Variants of a minibinder against a RelE/StbE family toxin

The target was a bacterial addiction module toxin of the RelE/StbE family.

Target sequence: MLEPIYKTKFKKDLKLMEKRGKSIDKLKTVIRQLIEEKPLEAKYSDHPLKGNYADTRECHIEPDWLLVYLVKGDSITFVRTGSHSDLFK

Starting binder sequence: QPITPEEEDMNPDERTAMRLARAAIRALKAGASDELIEDLLRRAAEYKAKPGVSLVYYLMVMIAKDILDEARRRQ

In silico complex, binder last:
């Protein structure tokens, strides 16, 4: 079981997702599985981010709702969440 | 206890709620008694109606509660 860390940008991203009417329960379900170190179901498309981001991963809460996270040691850091346009524009 | 960079953007009530919720997660990880974990979650839940307490606090509390409830069902 990993210790969660929530970055300031993640907290702001989450507030925006709530404001857009996204289901926070869907996000909770995925975050719980990640904290418990359970394999994510294939529908979440969990994969490493490319480039210089060591141990950084993304998964899809919905097809255009991404969750970006990093696992290091006994901790998991939630970095960003939002649409592809929100995170990569 | 020193304020982390992530905590500097929180109001004091949110900071306390997040620390209590994080302590509940650590107690779960350490195999602490259900009584201790429930006390930490109960104290964290007192901040639910406080102004400025963010959705991240709510996520942490609900996740810890779900983990505890499922563990009890399997006993």
């Amino acid at each position: 079981m990993l210790e969660p860390i929530y970055k300031t940008k993640f907290k702001k991203d989450l507030k925006l997702m709530e404001k857009r009417g996204k289901s926070i329960d869907k996000l909770k379900t995925v975050i719980r599985q990640l904290i418990e170190e359970k394999p994510l179901e294939a529908k979440y498309s969990d994969h490493p981010l490319k480039g210089n981001y060591a141990d950084t991963r993304e998964c899809h809460i919905e097809p255009d709702w991404l969750l970006v996270y990093l696992v290091k040691g006994d901790s998991i850091t939630f970095v960003r969440t939002g649409s592809h346009s929100d995170l990569f524009k | 206890q020193p304020i982390t960079p992530e905590e500097e953007d929180m109001n004091p009530d949110e900071r306390t709620a997040m620390r209590l919720a994080r302590a509940a997660i650590r107690a779960l990880k350490a195999g602490a008694s259900d009584e201790l974990i429930e006390d930490l979650l109960r104290r964290a839940a007192e901040y639910k109606a406080k102004p400025g307490v963010s959705l991240v606090y709510y996520l942490m509390v609900m996740i810890a509660k779900d983990i505890l409830d499922e563990a009890r069902r399997r006993q």

All structures and binding outcomes described here were computed, and none was measured.

1. The mutation R74Q raised predicted affinity over the starting binder. Neither Arg74 nor Gln74, at the end of binder helix 3, kept a stable contact with the target, so the contacts did not explain the gain. This design became the reference, the best so far and the basis for further mutation.

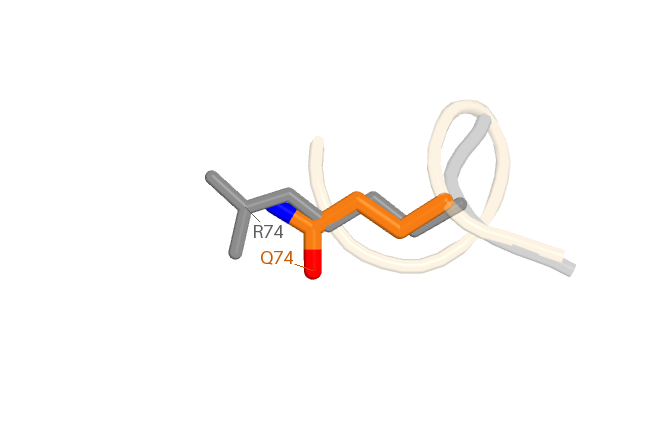
Close-up of R74Q, with the old side chain gray and the new one orange; target residues, blue where shown, are too distant to appear here. Only one of the repeated predictions is pictured each time, with dashes for its possible hydrogen bonds; only those that persist from model to model count as bonds in the text.

2. M10V was predicted to be neutral, and the reference was kept. Methionine and valine at this binder loop position both only grazed target Lys11, which suggested that neither contributed much to the interface.

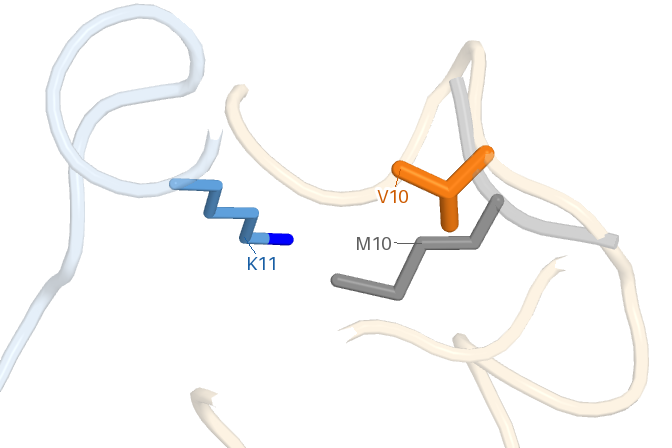
Close-up of M10V with target Lys11.

3. With I63Y, predicted affinity fell sharply. Ile63, in binder helix 3, had nestled against target Lys28, Ile31, Arg32 and Ile35, whereas the tyrosine design could not be placed reliably. A larger ring with a polar tip probably fitted poorly against this largely aliphatic face of a target helix. The mutation was discarded.

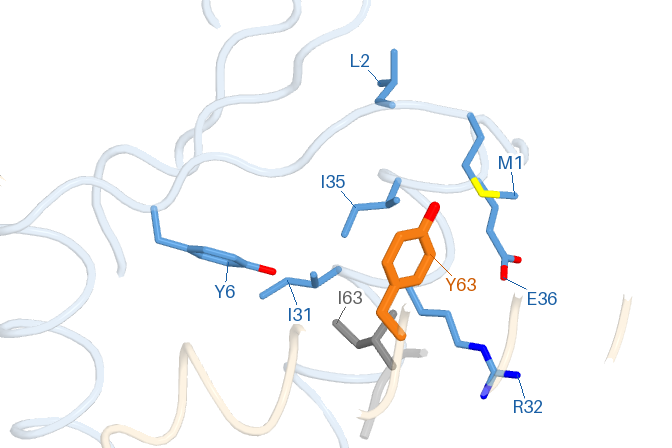
Close-up of I63Y with target residues including Ile31, Arg32 and Ile35.

4. M60G was predicted to be deleterious and was not retained. Met60 of binder helix 3 had rested on target Tyr6, which glycine scarcely reached. Binder Met18 picked up a contact with that ring, but apparently did not compensate. Lost hydrophobic packing and the low helix propensity of glycine were both plausible causes.

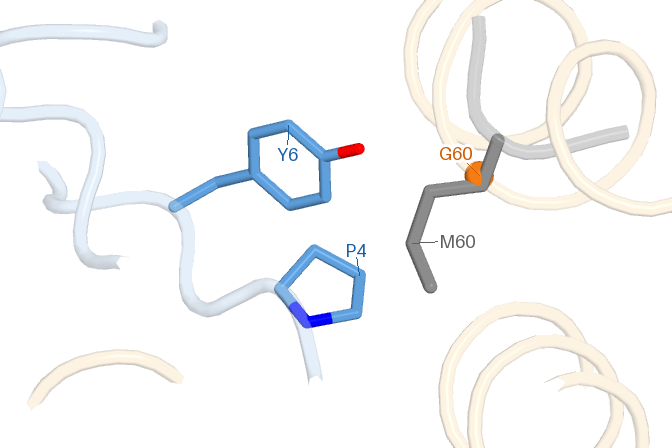
Close-up of M60G with target Pro4 and Tyr6.

5. L59F lowered predicted affinity greatly, leaving the reference in place. Leu59 of binder helix 3 had lain against target Lys28, and phenylalanine also reached target Leu14, Ile24, Leu27 and Ile31. The broader contact did not explain the fall. The ring may have crowded the site and shifted the binder, whose Glu14 lost a salt bridge to target Lys11.

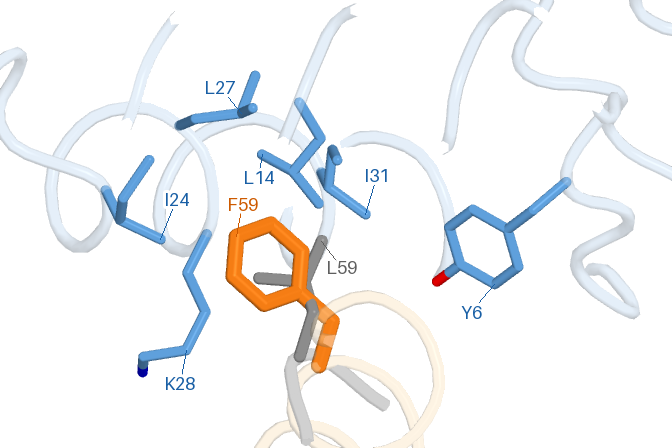
Close-up of L59F with target residues including Leu14, Ile24, Leu27, Lys28 and Ile31.

6. Together, D9G, I25V and I63L were predicted to be strongly deleterious, and none was kept. In the reference, binder loop residue Asp9 hydrogen-bonded to target Thr8, Ile25 of binder helix 1 touched target Met1, and binder Ile63 sat against the target helix around Ile31. The mutant yielded no reliable complex. A lost hydrogen bond, a looser loop or altered aliphatic packing could each have contributed.

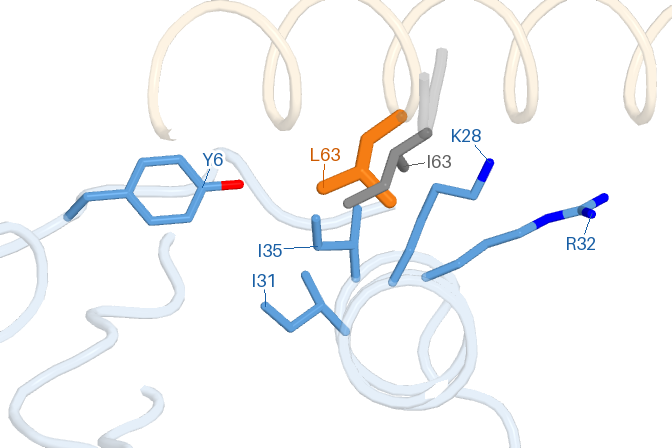
Close-up of I63L with target Tyr6, Lys28, Ile31, Arg32 and Ile35.

7. The combination of L28F, L55S and D66E raised predicted affinity and became the reference. In binder helix 1, Phe28 covered target Met1 as leucine had. In binder helix 3, Ser55 exchanged packing against target Leu14 and Glu18 for a hydrogen bond to Glu18. Binder Glu66 kept the salt bridge to target Lys28 and added one to Arg32, presumably through its longer reach. The benefit could not be assigned to any single mutation.

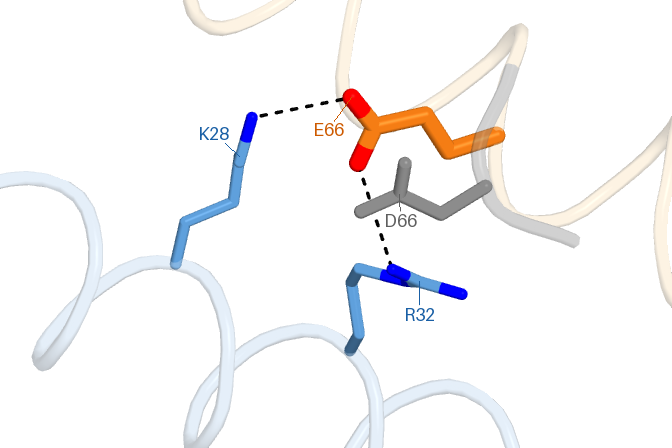
Close-up of D66E with target Lys28 and Arg32.

8. With R22K and I67V, predicted affinity rose, and both were carried forward. In binder helix 1, Lys22 lay against target Glu3 without the salt bridge that arginine had made. In binder helix 3, the smaller Val67 preserved the contacts with target Met1, Arg32, Ile35 and Glu36, while nearby binder Glu70 gained a salt bridge to target Lys38. The helix may have seated better, although the mutations were not tested separately.

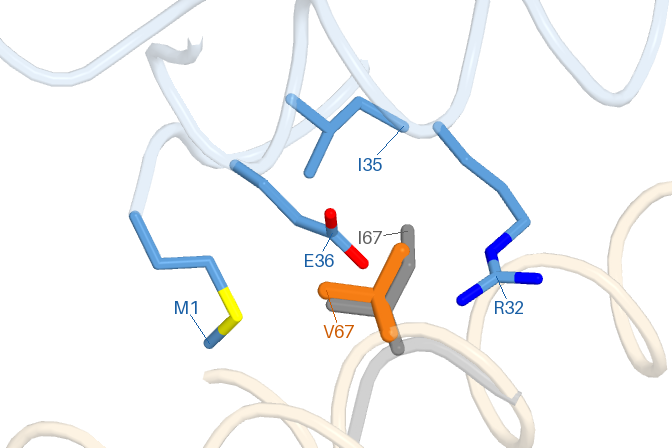
Close-up of I67V with target Met1, Arg32, Ile35 and Glu36.

9. R19I caused a large fall in predicted affinity and was rejected. Neither residue at this position in binder helix 1 engaged the target consistently. However, binder Glu6 lost its bonds to target Lys7 and Lys11, and binder Asp9 its packing against target Thr8. Arg19 may therefore have helped indirectly, by positioning the binder's N-terminal loop.

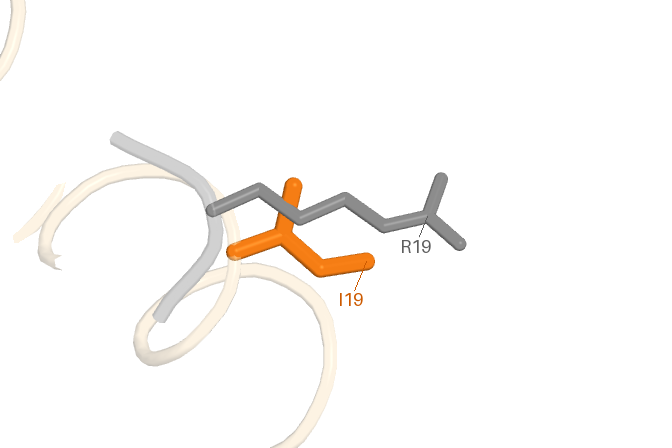
Close-up of R19I, with no target residue near enough to be drawn.

10. L68P was predicted to be highly deleterious. Leu68 of binder helix 3 had contacted target Met1, and with proline no dependable binding mode emerged. Proline lacks the backbone amide hydrogen needed for helical hydrogen bonding and probably distorted this helix. The reference was unchanged.

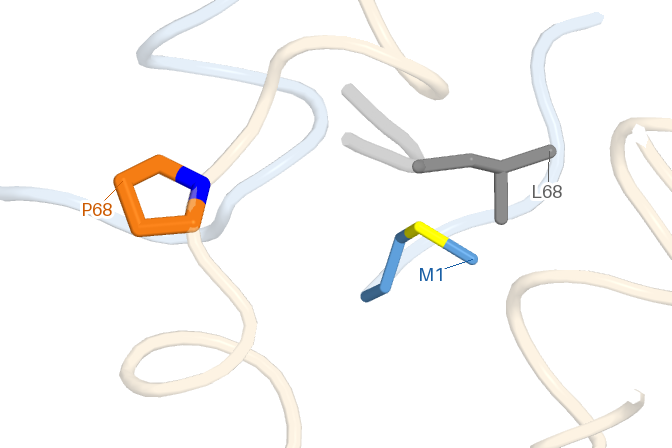
Close-up of L68P with target Met1, the variant overlaid on the earlier design's pose.

11. K48L was predicted to be beneficial, and this design became the reference. Position 48, in binder helix 2, made no persistent target contact as either lysine or leucine, and no contacts were gained elsewhere. The interface thus offered no explanation, although leucine might have stabilized the binder's own fold.

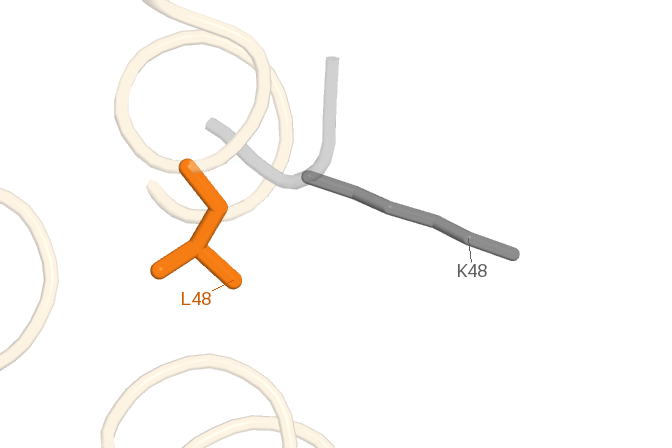
Close-up of K48L, with no target residue within drawing range.

12. After L68S, predicted affinity fell, so leucine was retained. The short, polar serine gave up the contact that binder Leu68 had made with target Met1, and binder Glu6 also lost its salt bridge to target Lys7. Taken with the proline design, this suggested a preference for a hydrophobic, helix-compatible residue at position 68.

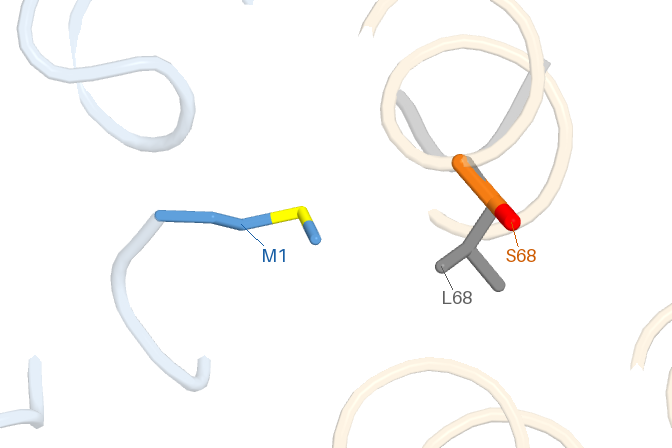
Close-up of L68S with target Met1.

13. I25Y left predicted affinity essentially unchanged and was not adopted. Binder Ile25 rested against target Pro4, and tyrosine kept that contact while extending to target Met1. This part of helix 1 seemed to have room for a ring but to gain nothing from it.

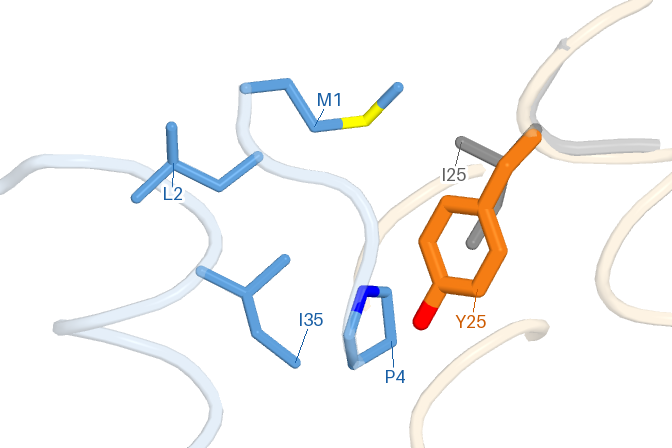
Close-up of I25Y with target Met1, Leu2, Pro4 and Ile35.

14. E6N lowered predicted affinity, and the reference stood. Glu6 of the binder loop had lain along target Ile5 and Lys7, forming a salt bridge with Lys7 and a backbone hydrogen bond to target Lys11. Asparagine maintained none of these contacts. The length and negative charge of glutamate probably held the loop against this basic stretch.

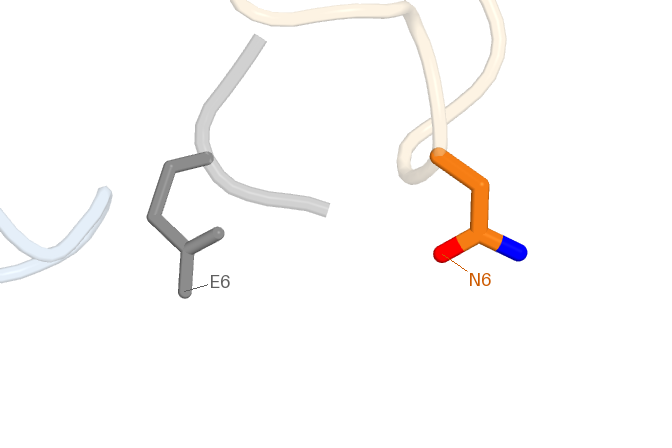
Close-up of E6N, with the old binder overlaid on the new pose and no target residue close enough to be drawn.

15. When S55H and V67H were combined, predicted affinity fell steeply, and both were dropped. Binder Ser55 had only brushed target Glu18 in the reference, whereas binder Val67 was tucked among target Met1, Arg32, Ile35 and Glu36. The mutant could not be positioned with confidence. A bulky, polar imidazole at the more enclosed position 67 seemed the likelier cause, but its effect was not isolated.

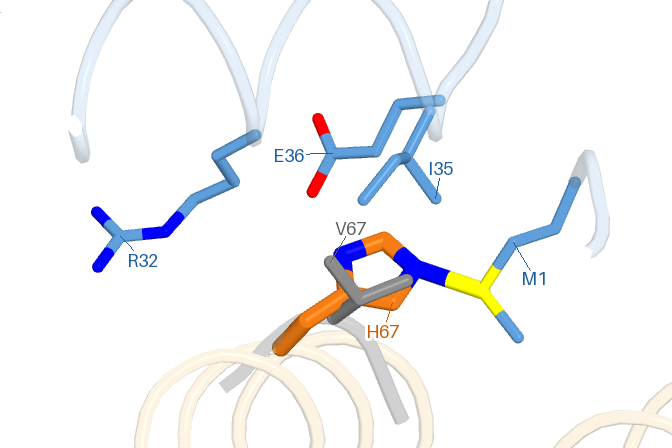
Close-up of V67H with target Met1, Arg32, Ile35 and Glu36.

16. E66I was predicted to be severely deleterious and was set aside. Isoleucine still touched target Arg32 but could not replace the salt bridges from binder Glu66 to target Lys28 and Arg32. Binder Glu6 also lost its hold on target Lys7. Since aspartate at position 66 had likewise paired with target Lys28, negative charge appeared important there.

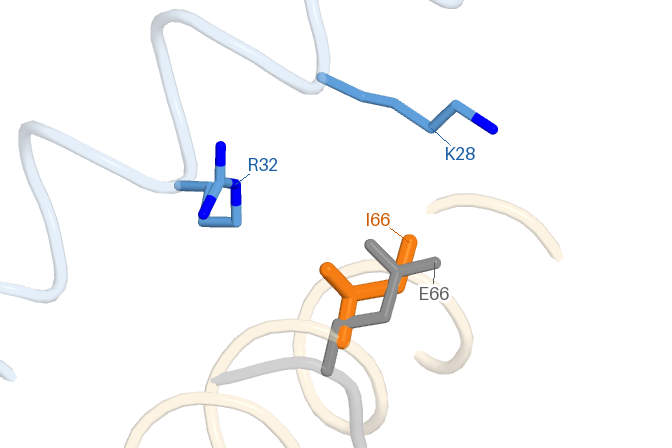
Close-up of E66I with target Lys28 and Arg32.

17. With K22N, predicted affinity stayed about level, and the reference was retained. Binder Lys22 had contacted target Glu3, while asparagine only skimmed target Pro4. Binder Arg26 gained packing against target Glu3, which may have offset the loss.

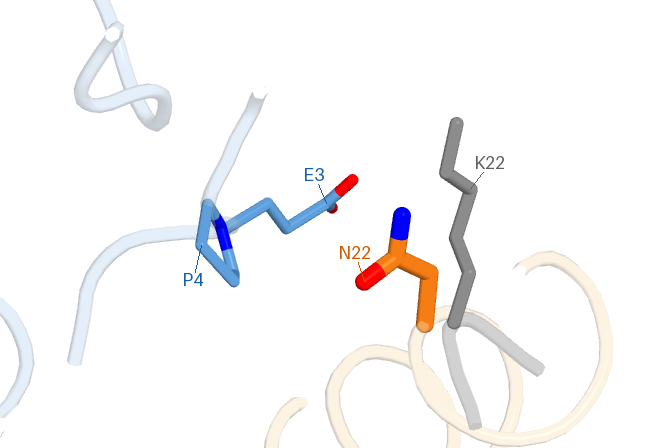
Close-up of K22N with target Glu3 and Pro4.

Design 11 was the best overall, with a predicted affinity far above that of the starting binder and a confidently modelled interface. It carried R22K, L28F, K48L, L55S, D66E, I67V and R74Q.

Final binder sequence: QPITPEEEDMNPDERTAMRLAKAAIRAFKAGASDELIEDLLRRAAEYLAKPGVSSVYYLMVMIAKEVLDEARRQQ

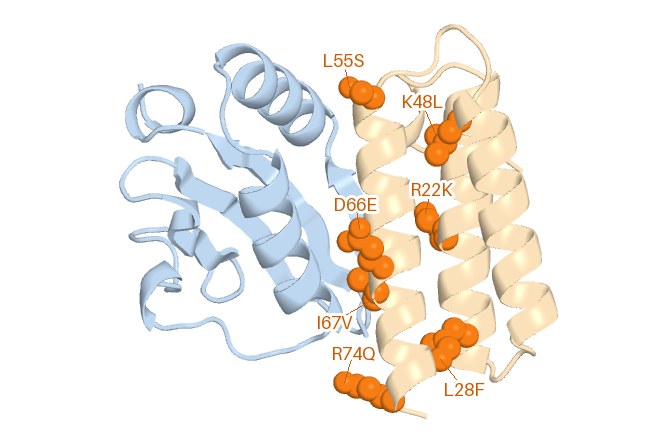
The whole final complex, with the target pale blue, the binder pale orange and side chains that differ from the start shown as orange spheres.

The predictions favored a closely fitted hydrophobic face on binder helix 3. Binder Leu59 met target Leu14, Ile24 and Lys28; binder Met60 met target Tyr6, Phe10 and Lys11; and binder Ile63 and Val67 lined the target helix from Lys28 to Glu36. Moderately sized nonpolar side chains suited these positions. Binder Leu68 and Phe28 provided hydrophobic cover for target Met1.

Around this core, the predictions favored acidic residues facing the target's basic ones, especially binder Glu66 at target Lys28 and Arg32, and binder Glu6 at target Lys7. Binder Asp9 and Glu70 paired with target Lys11 and Lys38, respectively, though neither was tested alone. Away from the interface, binder Arg19, Leu48 and Gln74 were preferred, while binder positions 10, 22 and 25 tolerated the single mutations tried. The binder changes to avoid, according to the predictions, were aromatic rings at 59 or 63, glycine at 60, proline or serine at 68, isoleucine at 19, paired histidines at 55 and 67, the combination of D9G, I25V and I63L, and loss of the negative charge at 6 or 66.